# Side-chain changes in an antibody Fv modelled against a Caudoviricetes homing endonuclease

## Starting design

The starting design was an antibody Fv that sat with both variable domains against a homing endonuclease from Caudoviricetes.

Target sequence: MIVFRIEHPNGDGVWFKRDGTSRKAFIKDFVDNDIKGWLSCCKEYSYLRKYFSKTEWSKYSNKGCVISVYSAKDVKQYYDRSKNHTHLIFHPETAKLIKQLKI

Starting sequences: VH: QVQLVQSGAEVKKPGASVKVSCKASGYIIEEYRMNWMRQAPGQGLEWMGWILGIVDLTTYADKFQGRVTFTLDTSISTAYMELSRLRSDDTAVYYCARPFSGNETALDYWGQGTLVTVSS VL: DVVMTQSPLSLPVTLGQPASISCRSSQSLLMNNVNDYLHWYLQKPGQSPQLLIYLVSNRFSGVPDRFSGSGSGTDFTLKISRVEAEDVGVYYCMQNLNHRATFGQGTKLEIK

Backbone model:
Amino acid sequence: MIVFRIEHPNGDGVWFKRDGTSRKAFIKDFVDNDIKGWLSCCKEYSYLRKYFSKTEWSKYSNKGCVISVYSAKDVKQYYDRSKNHTHLIFHPETAKLIKQLKI
Amino acid sequence: QVQLVQSGAEVKKPGASVKVSCKASGYIIEEYRMNWMRQAPGQGLEWMGWILGIVDLTTYADKFQGRVTFTLDTSISTAYMELSRLRSDDTAVYYCARPFSGNETALDYWGQGTLVTVSS
Amino acid sequence: DVVMTQSPLSLPVTLGQPASISCRSSQSLLMNNVNDYLHWYLQKPGQSPQLLIYLVSNRFSGVPDRFSGSGSGTDFTLKISRVEAEDVGVYYCMQNLNHRATFGQGTKLEIK
């Protein structure tokens, strides 16, 4: 499956770090035991692109962030209680980085 | 308003090629997967594949691998489907469609369809 | 690839009566016990297909309440509580779990 993730220069995501730990106060209701070692992603480029405002995209660009594109074998959904919607996570050990896009 | 407007009907002979266009308006064409489907007369829908311009990636259904090519011209917001070595059983209405801007991936906008007739 | 099988293929219905269409996949469409990537389309005579239901049970914008979807894993159902004349056409289920779509054969709904 092809998935899309915004990454900081050190490989950390905007929701989870590269090691799978949350960047925010951790919300654990449904996926606590299942998300360790997994990375957040989006299934569609267009969804990732609309998730953040123009101001937020400028901020990420100034920090040197990129959009990483992975071919992932292991992909899960998890429920984001705060937004009442489902996110995707993938396992980096079974994924292949195929491209990085400039923000 | 999102719209997908396809090129007009075509009549082709066996062995020829056809190139169907799909002009997108109301969004940035390369940011969404553009899917292609076809429907033979009296038959069901058949998925042919998609192109995602932002990463220059194409995927073709196995049945069409080696005969179909998807391209984009982002300067005129237009997707193309080219099918080669046409046979009489390629007679169909061809559709372009794009998915939601989300993880749902359902196809919410469809072109009007393009009839391609392959006959002697 | 995933094979989608619809039943029935022809569905004559009396106006105002309920209708039910079954869709079965050759493998599970469920991703980690959250969502099944199964969608329903209606193609009215002479028109392009239109989205009715996405992710099994979510009605698309403007779709009347008489349409509902249910199911999980490999078995899915589209129901119309009271068939109206405008519901005539061919109904397709479609899966696209890994961005590789496959359609059912279609169910032609007609008024008796």

The prefixes H: and L: mark heavy- and light-chain residues, and unprefixed residues belong to the target. Numbering is sequential along each chain and follows no antibody scheme. All structures and effects on binding were computed, not measured, and reflect how a predictive model judged the interface.

The Fv surrounded the target loop containing Lys43 and Glu44. H:Arg33 formed a salt bridge with Glu44, while H:Asn103, H:Thr105, L:Tyr37 and L:His99 lay against Lys43. CDR-H1 and CDR-H2 covered Tyr45 in the adjoining helix, CDR-H2 extended to the strand residues Lys99 and Leu101, and CDR-L1 met the strand from Val75 to Gln77.

## H:p.Asn103Phe/L:p.Val34Gln

The H:p.Asn103Phe/L:p.Val34Gln variant performed like the starting design in silico and was not retained. In CDR-H3, H:Asn103 had hydrogen-bonded to the Lys43 backbone and touched Leu88, whereas phenylalanine, whose ring lacks polar groups, rested on Thr86. In CDR-L1, L:Gln34 only grazed Gln77 and Tyr79, loosening the valine's contact with Gln77. Gains elsewhere, including a hydrogen bond from the L:Asn96 backbone to Lys43, may have offset these losses.

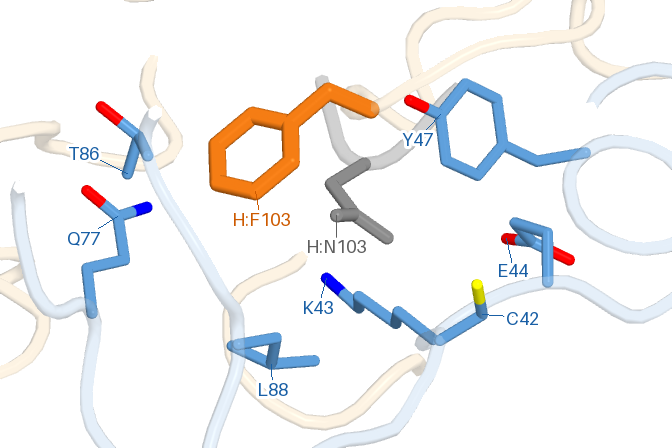
H:p.Asn103Phe, with the old side chain in gray, the new one in orange and target residues including Lys43, Thr86 and Leu88 in blue. In every panel, a dashed line is a polar contact in that particular model; a bond that most other predictions lack is treated as absent in the text.

## H:p.Gly102Leu/L:p.Asn35Leu

With H:p.Gly102Leu/L:p.Asn35Leu, the modelled interaction was essentially unchanged, so the starting design remained the current lead. H:Leu102 gave CDR-H3 a nonpolar contact with Tyr47, which glycine had scarcely reached. L:Leu35 lay against Gln77 and Thr86 but lost the asparagine's hydrogen bonds to Gln77, suggesting a roughly even trade of polar bonding for packing.

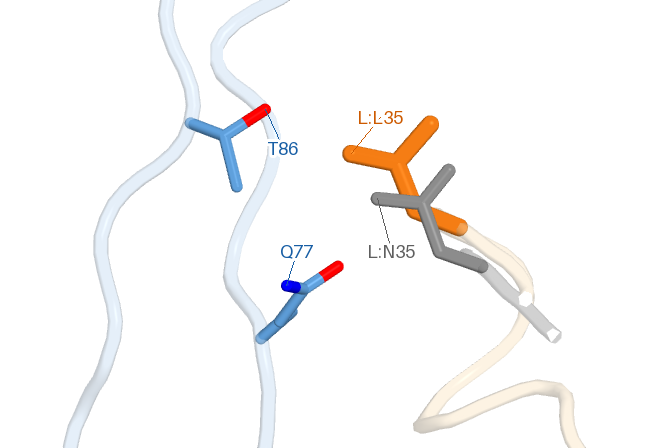
L:p.Asn35Leu beside target Gln77 and Thr86.

## H:p.Phe100Val/H:p.Asn103Asp

H:p.Phe100Val/H:p.Asn103Asp outperformed the starting design in silico and became the current lead. H:Asp103 kept the hydrogen bond to the Lys43 backbone, added one to the Glu44 backbone and settled among Cys42, Lys43 and Tyr47. A carboxylate can accept hydrogen bonds from successive backbone amides, which plausibly suited this loop.

H:Val100 brushed Ser46, whereas phenylalanine had made no consistent contact. Nearby, H:Ser101 gained a backbone-to-backbone hydrogen bond with Tyr47, and H:Tyr32 lost its bond to Lys50. The contacts pointed toward the aspartate, but the two changes were not separated.

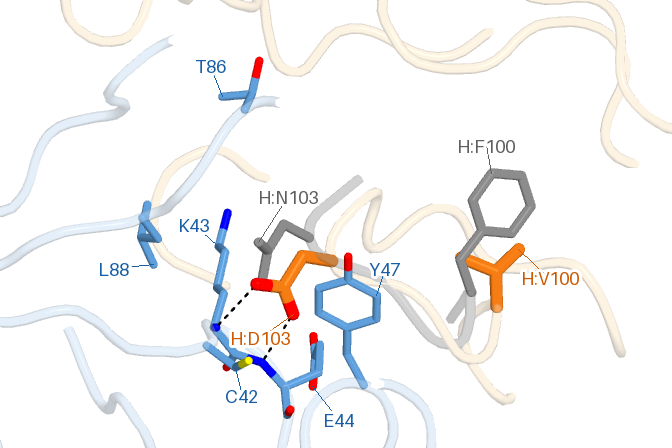
H:p.Phe100Val/H:p.Asn103Asp with target Cys42, Lys43, Glu44 and Tyr47.

## H:p.Arg33Tyr/L:p.Leu97Gln

Predicted binding stayed level after H:p.Arg33Tyr/L:p.Leu97Gln, and neither change was kept. In CDR-H1, H:Tyr33 replaced the salt bridge to Glu44 with packing against the same residue. In CDR-L3, L:Gln97 preserved a hydrogen bond to Lys43 that ran through the binder's backbone. A few other contacts lapsed, including the bond between H:Ser101 and Tyr47. The salt bridge thus appeared replaceable in this setting.

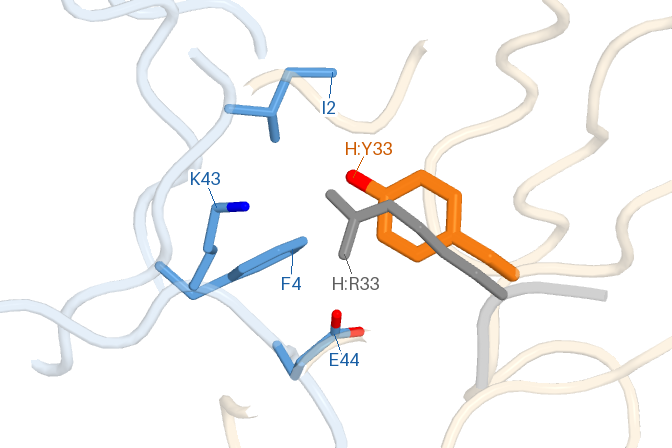
H:p.Arg33Tyr near target Ile2, Phe4, Lys43 and Glu44.

## H:p.Pro99Ile

The single change H:p.Pro99Ile strengthened the modelled interaction and was carried forward. Proline at this CDR-H3 position had made no lasting contact with the target, whereas isoleucine pressed against Glu44. Elsewhere, H:Glu31 gained a salt bridge to Arg49, and the backbones of H:Val55 and L:Asn96 bonded to Lys99 and Lys43, respectively. These scattered gains suggested that the added packing, or release from the proline ring's constraint, helped seat several loops.

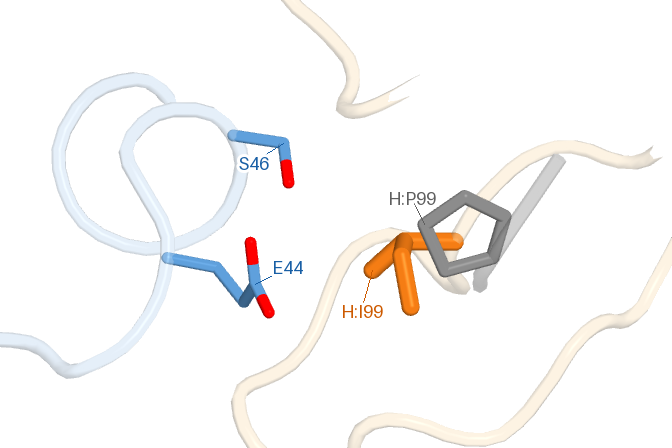
H:p.Pro99Ile beside target Glu44 and Ser46.

## H:p.Arg33Leu/H:p.Ser101Pro

The H:p.Arg33Leu/H:p.Ser101Pro variant was predicted to bind far more weakly and was dropped. It could not be placed reliably on the target, so its contacts were unknown. In the current lead, H:Arg33 paired with Glu44, and H:Ser101 hydrogen-bonded to Lys50 and the Tyr47 backbone. Leucine carries no charge, and proline lacks both a hydroxyl and a backbone amide hydrogen, so either change could have been responsible.

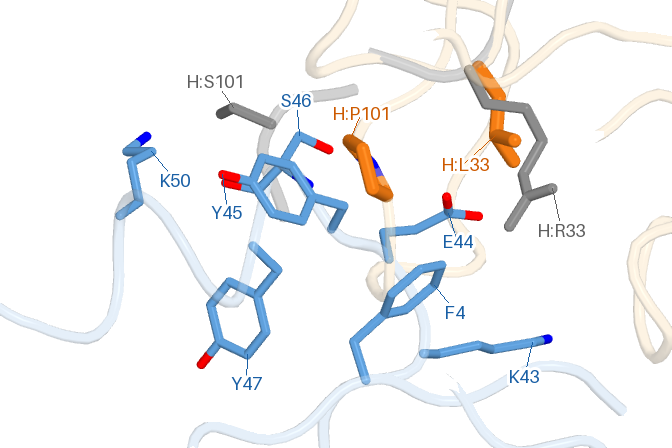
H:p.Arg33Leu/H:p.Ser101Pro laid onto the earlier design's pose, with target Glu44, Tyr47 and Lys50.

## H:p.Ile54Ser/H:p.Thr105Ser

With H:p.Ile54Ser/H:p.Thr105Ser, the modelled interaction became much stronger, and this variant took over as the current lead. In CDR-H3, H:Thr105 had simply rested against Lys43 and Glu44, but serine hydrogen-bonded to both. Removing the methyl group may have let the hydroxyl turn toward the loop.

In CDR-H2, H:Ser54 kept contact with Tyr45 and gave up Leu101, while neighboring H:Val55 gained packing against Phe4 and Tyr45. The improvement came even though H:Arg33 now lay near the like-charged Lys43. Neither serine was introduced alone, so the credit belonged to the pair.

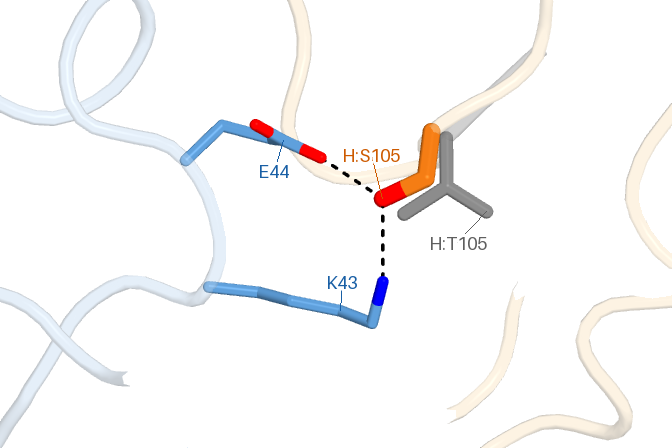
H:p.Thr105Ser with target Lys43 and Glu44.

## H:p.Ser105Lys

H:p.Ser105Lys underperformed the current lead by a wide margin in silico, so serine stayed. The lysine lay against Lys43 without either of the serine's hydrogen bonds, and L:Asn96 and L:His99 also lost contacts with Lys43. A long, positive side chain probably fitted poorly beside the target lysine. As a lone change, it showed that this position mattered in its own right.

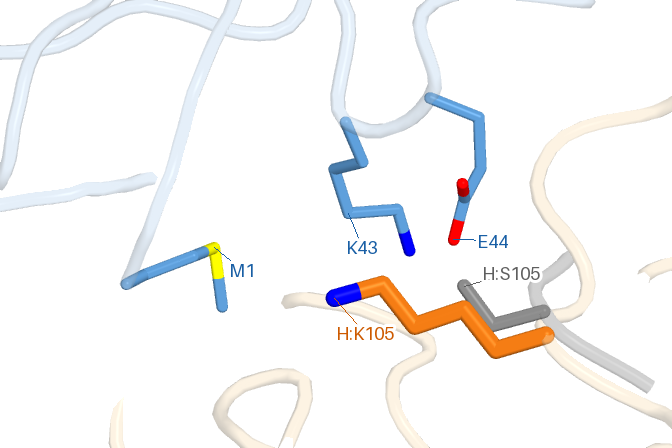
H:p.Ser105Lys near target Met1, Lys43 and Glu44.

## H:p.Ser105Tyr/L:p.Leu97Asp

For H:p.Ser105Tyr/L:p.Leu97Asp, predicted binding was much weaker, and the variant was set aside. H:Tyr105 covered Lys43 and Glu44 without hydrogen-bonding to them, while H:Asp103 lost its contact with Cys42 and its bond to the Lys43 backbone. The bulky ring may have disturbed that neighbor. L:Asp97 made a backbone hydrogen bond to Lys43, which the leucine by then only skimmed, but this did not rescue the variant.

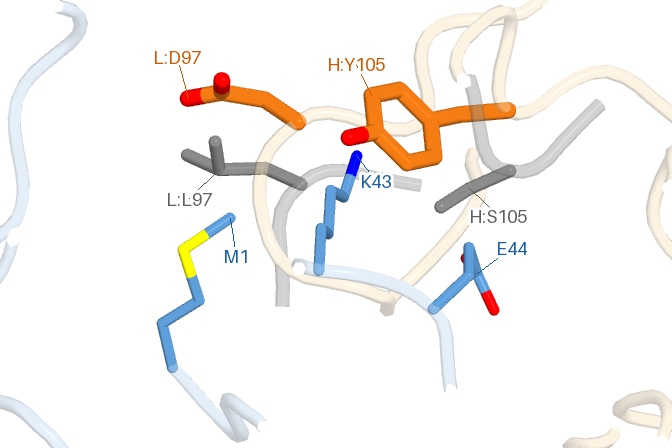
H:p.Ser105Tyr/L:p.Leu97Asp with target Met1, Lys43 and Glu44.

## H:p.Arg33Glu/L:p.Asn96Asp

H:p.Arg33Glu/L:p.Asn96Asp sharply weakened the modelled interaction and was not kept. No dependable pose emerged. Previously, H:Arg33 had formed a salt bridge with Glu44, and the L:Asn96 backbone had bonded to Lys43. Repulsion between H:Glu33 and Glu44 was a plausible cause, although the new light-chain charge could also have contributed.

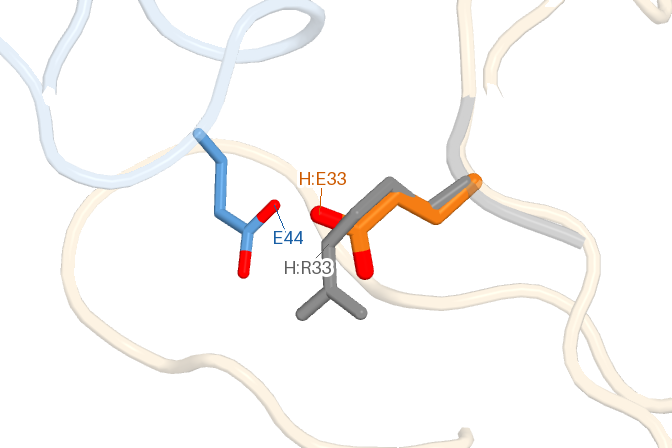
H:p.Arg33Glu laid onto the earlier design's pose, beside target Glu44.

## L:p.Leu97Phe

The L:p.Leu97Phe variant roughly matched the current lead in silico and did not replace it. Leucine had made only glancing contact with Met1 and Lys43, whereas the larger ring lay against Met1. Extra nonpolar contact with the target's first residue apparently added little.

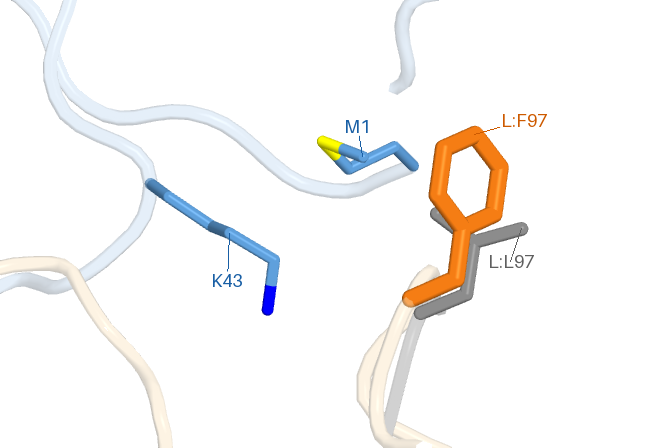
L:p.Leu97Phe near target Met1 and Lys43.

## H:p.Arg33Asn/H:p.Ser105Tyr

Combining H:p.Arg33Asn/H:p.Ser105Tyr gave a variant predicted to bind far more weakly, and it was discarded. The short, neutral H:Asn33 hardly reached Glu44, and H:Tyr105 again replaced hydrogen bonds with packing. H:Asp103 once more lost contacts with Cys42 and Lys43, and added CDR-L1 packing did not compensate. The recurrence supported crowding by the tyrosine, though that change was never tested alone.

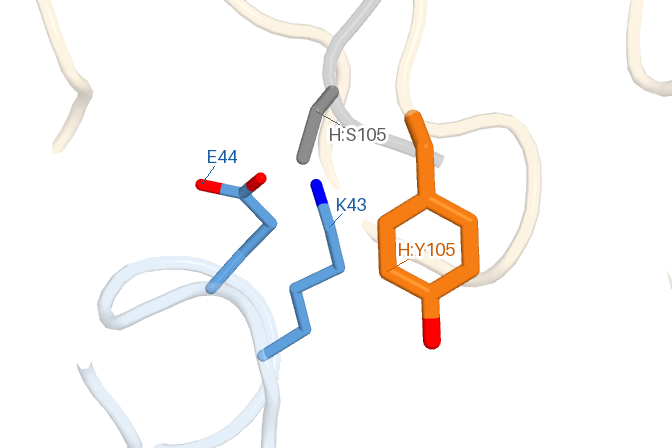
H:p.Ser105Tyr beside target Lys43 and Glu44.

## H:p.Ser105Asp/L:p.Asp36His

After H:p.Ser105Asp/L:p.Asp36His, the modelled interaction got weaker, and the current lead stood. In place of the serine's hydrogen bonds, H:Asp105 formed a salt bridge with Lys43 but brought negative charge close to Glu44. A neutral hydroxyl seemed better suited to these oppositely charged neighbors. Neither L:Asp36 nor L:His36 in CDR-L1 consistently touched the target, so the contacts left that change's role unexplained.

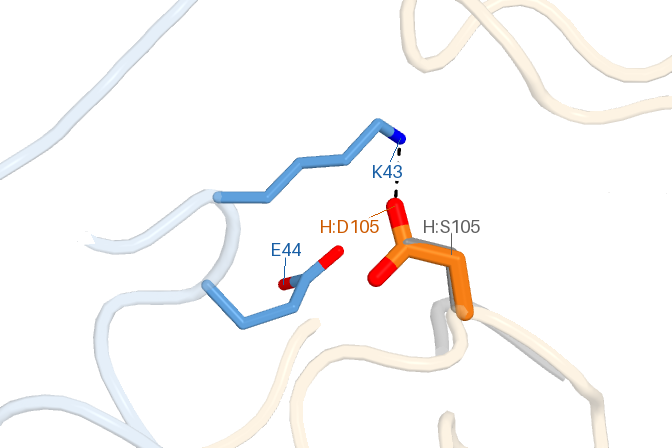
H:p.Ser105Asp with target Lys43 and Glu44.

## H:p.Asp103Arg/L:p.His99Asp

The H:p.Asp103Arg/L:p.His99Asp variant underperformed in silico and was not adopted. H:Arg103 made no stable contact, forfeiting the aspartate's packing and its bonds to the loop backbone, and H:Ser105 lost its bond to Lys43. In CDR-L3, L:Asp99 exchanged the histidine's contacts with Lys43 for a salt bridge and bonded to the Ile2 backbone. The CDR-H3 losses appeared to outweigh these gains.

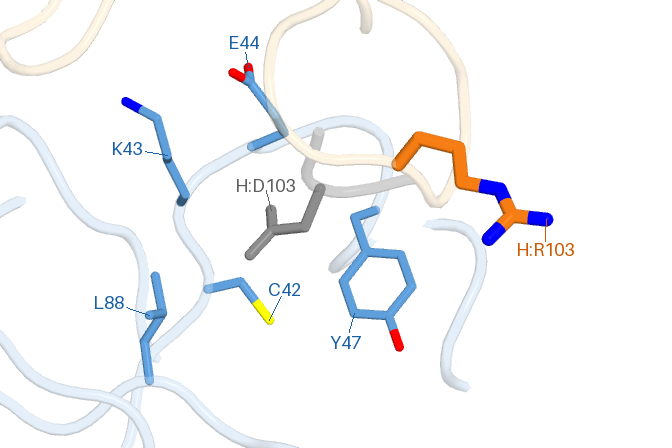
H:p.Asp103Arg near target Cys42, Lys43, Glu44 and Tyr47.

## H:p.Asp103Val

On its own, H:p.Asp103Val weakened predicted binding, so aspartate was retained. Valine still touched Tyr47 but lost contact with Cys42 and Lys43, and its nonpolar side chain could not hydrogen-bond to the loop. A new backbone bond from H:Val100 to Ser46 did not make up the difference. This supported a direct contribution from the aspartate.

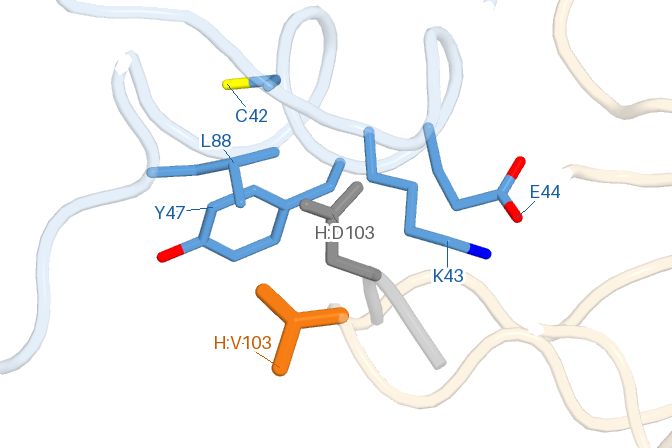
H:p.Asp103Val with target Cys42, Lys43, Glu44 and Tyr47.

## L:p.Asn35Tyr

L:p.Asn35Tyr left the modelled interaction about as strong as before and was not carried forward. The tyrosine leaned on Gln77, which asparagine only grazed in the current lead. As in the earlier variant with leucine here, more packing brought no evident benefit.

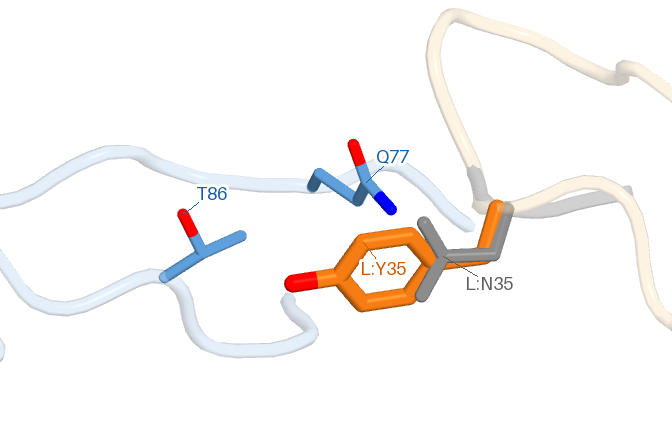
L:p.Asn35Tyr beside target Gln77 and Thr86.

## Final design and the target's preferences

The best design carried H:p.Ile54Ser/H:p.Pro99Ile/H:p.Phe100Val/H:p.Asn103Asp/H:p.Thr105Ser. It was predicted to bind far more tightly than the starting design, with moderate confidence in the modelled interface.

Final sequences: VH: QVQLVQSGAEVKKPGASVKVSCKASGYIIEEYRMNWMRQAPGQGLEWMGWILGSVDLTTYADKFQGRVTFTLDTSISTAYMELSRLRSDDTAVYYCARIVSGDESALDYWGQGTLVTVSS VL: DVVMTQSPLSLPVTLGQPASISCRSSQSLLMNNVNDYLHWYLQKPGQSPQLLIYLVSNRFSGVPDRFSGSGSGTDFTLKISRVEAEDVGVYYCMQNLNHRATFGQGTKLEIK

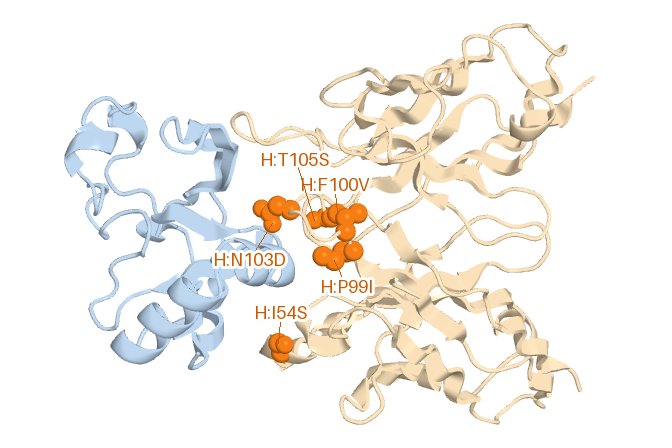
The final complex, with the target in pale blue, the binder in pale orange and side chains that differ from the start as orange spheres.

The predictions favored a close, polar fit to the Lys43–Glu44 loop: a short carboxylate at H:103 to bond with its backbone, a small neutral hydroxyl at H:105 to reach both residues, and isoleucine at H:99 against Glu44. At H:33, arginine paired with Glu44 and tyrosine was tolerated, while leucine, asparagine and glutamate appeared only in much poorer double variants. Around this core, nonpolar H:Leu52 and H:Val55 covered Phe4 and Tyr45 beside the small H:Ser54. H:Glu31 and H:Ser101 engaged Arg49 and Lys50, and L:Tyr37, L:Asn96 and L:His99 flanked Lys43.

The predictions disfavored bulk or charge at H:105 and replacement of H:Asp103, and less certainly proline at H:101. Larger side chains at L:34, L:35 and L:97 offered no clear computed gain.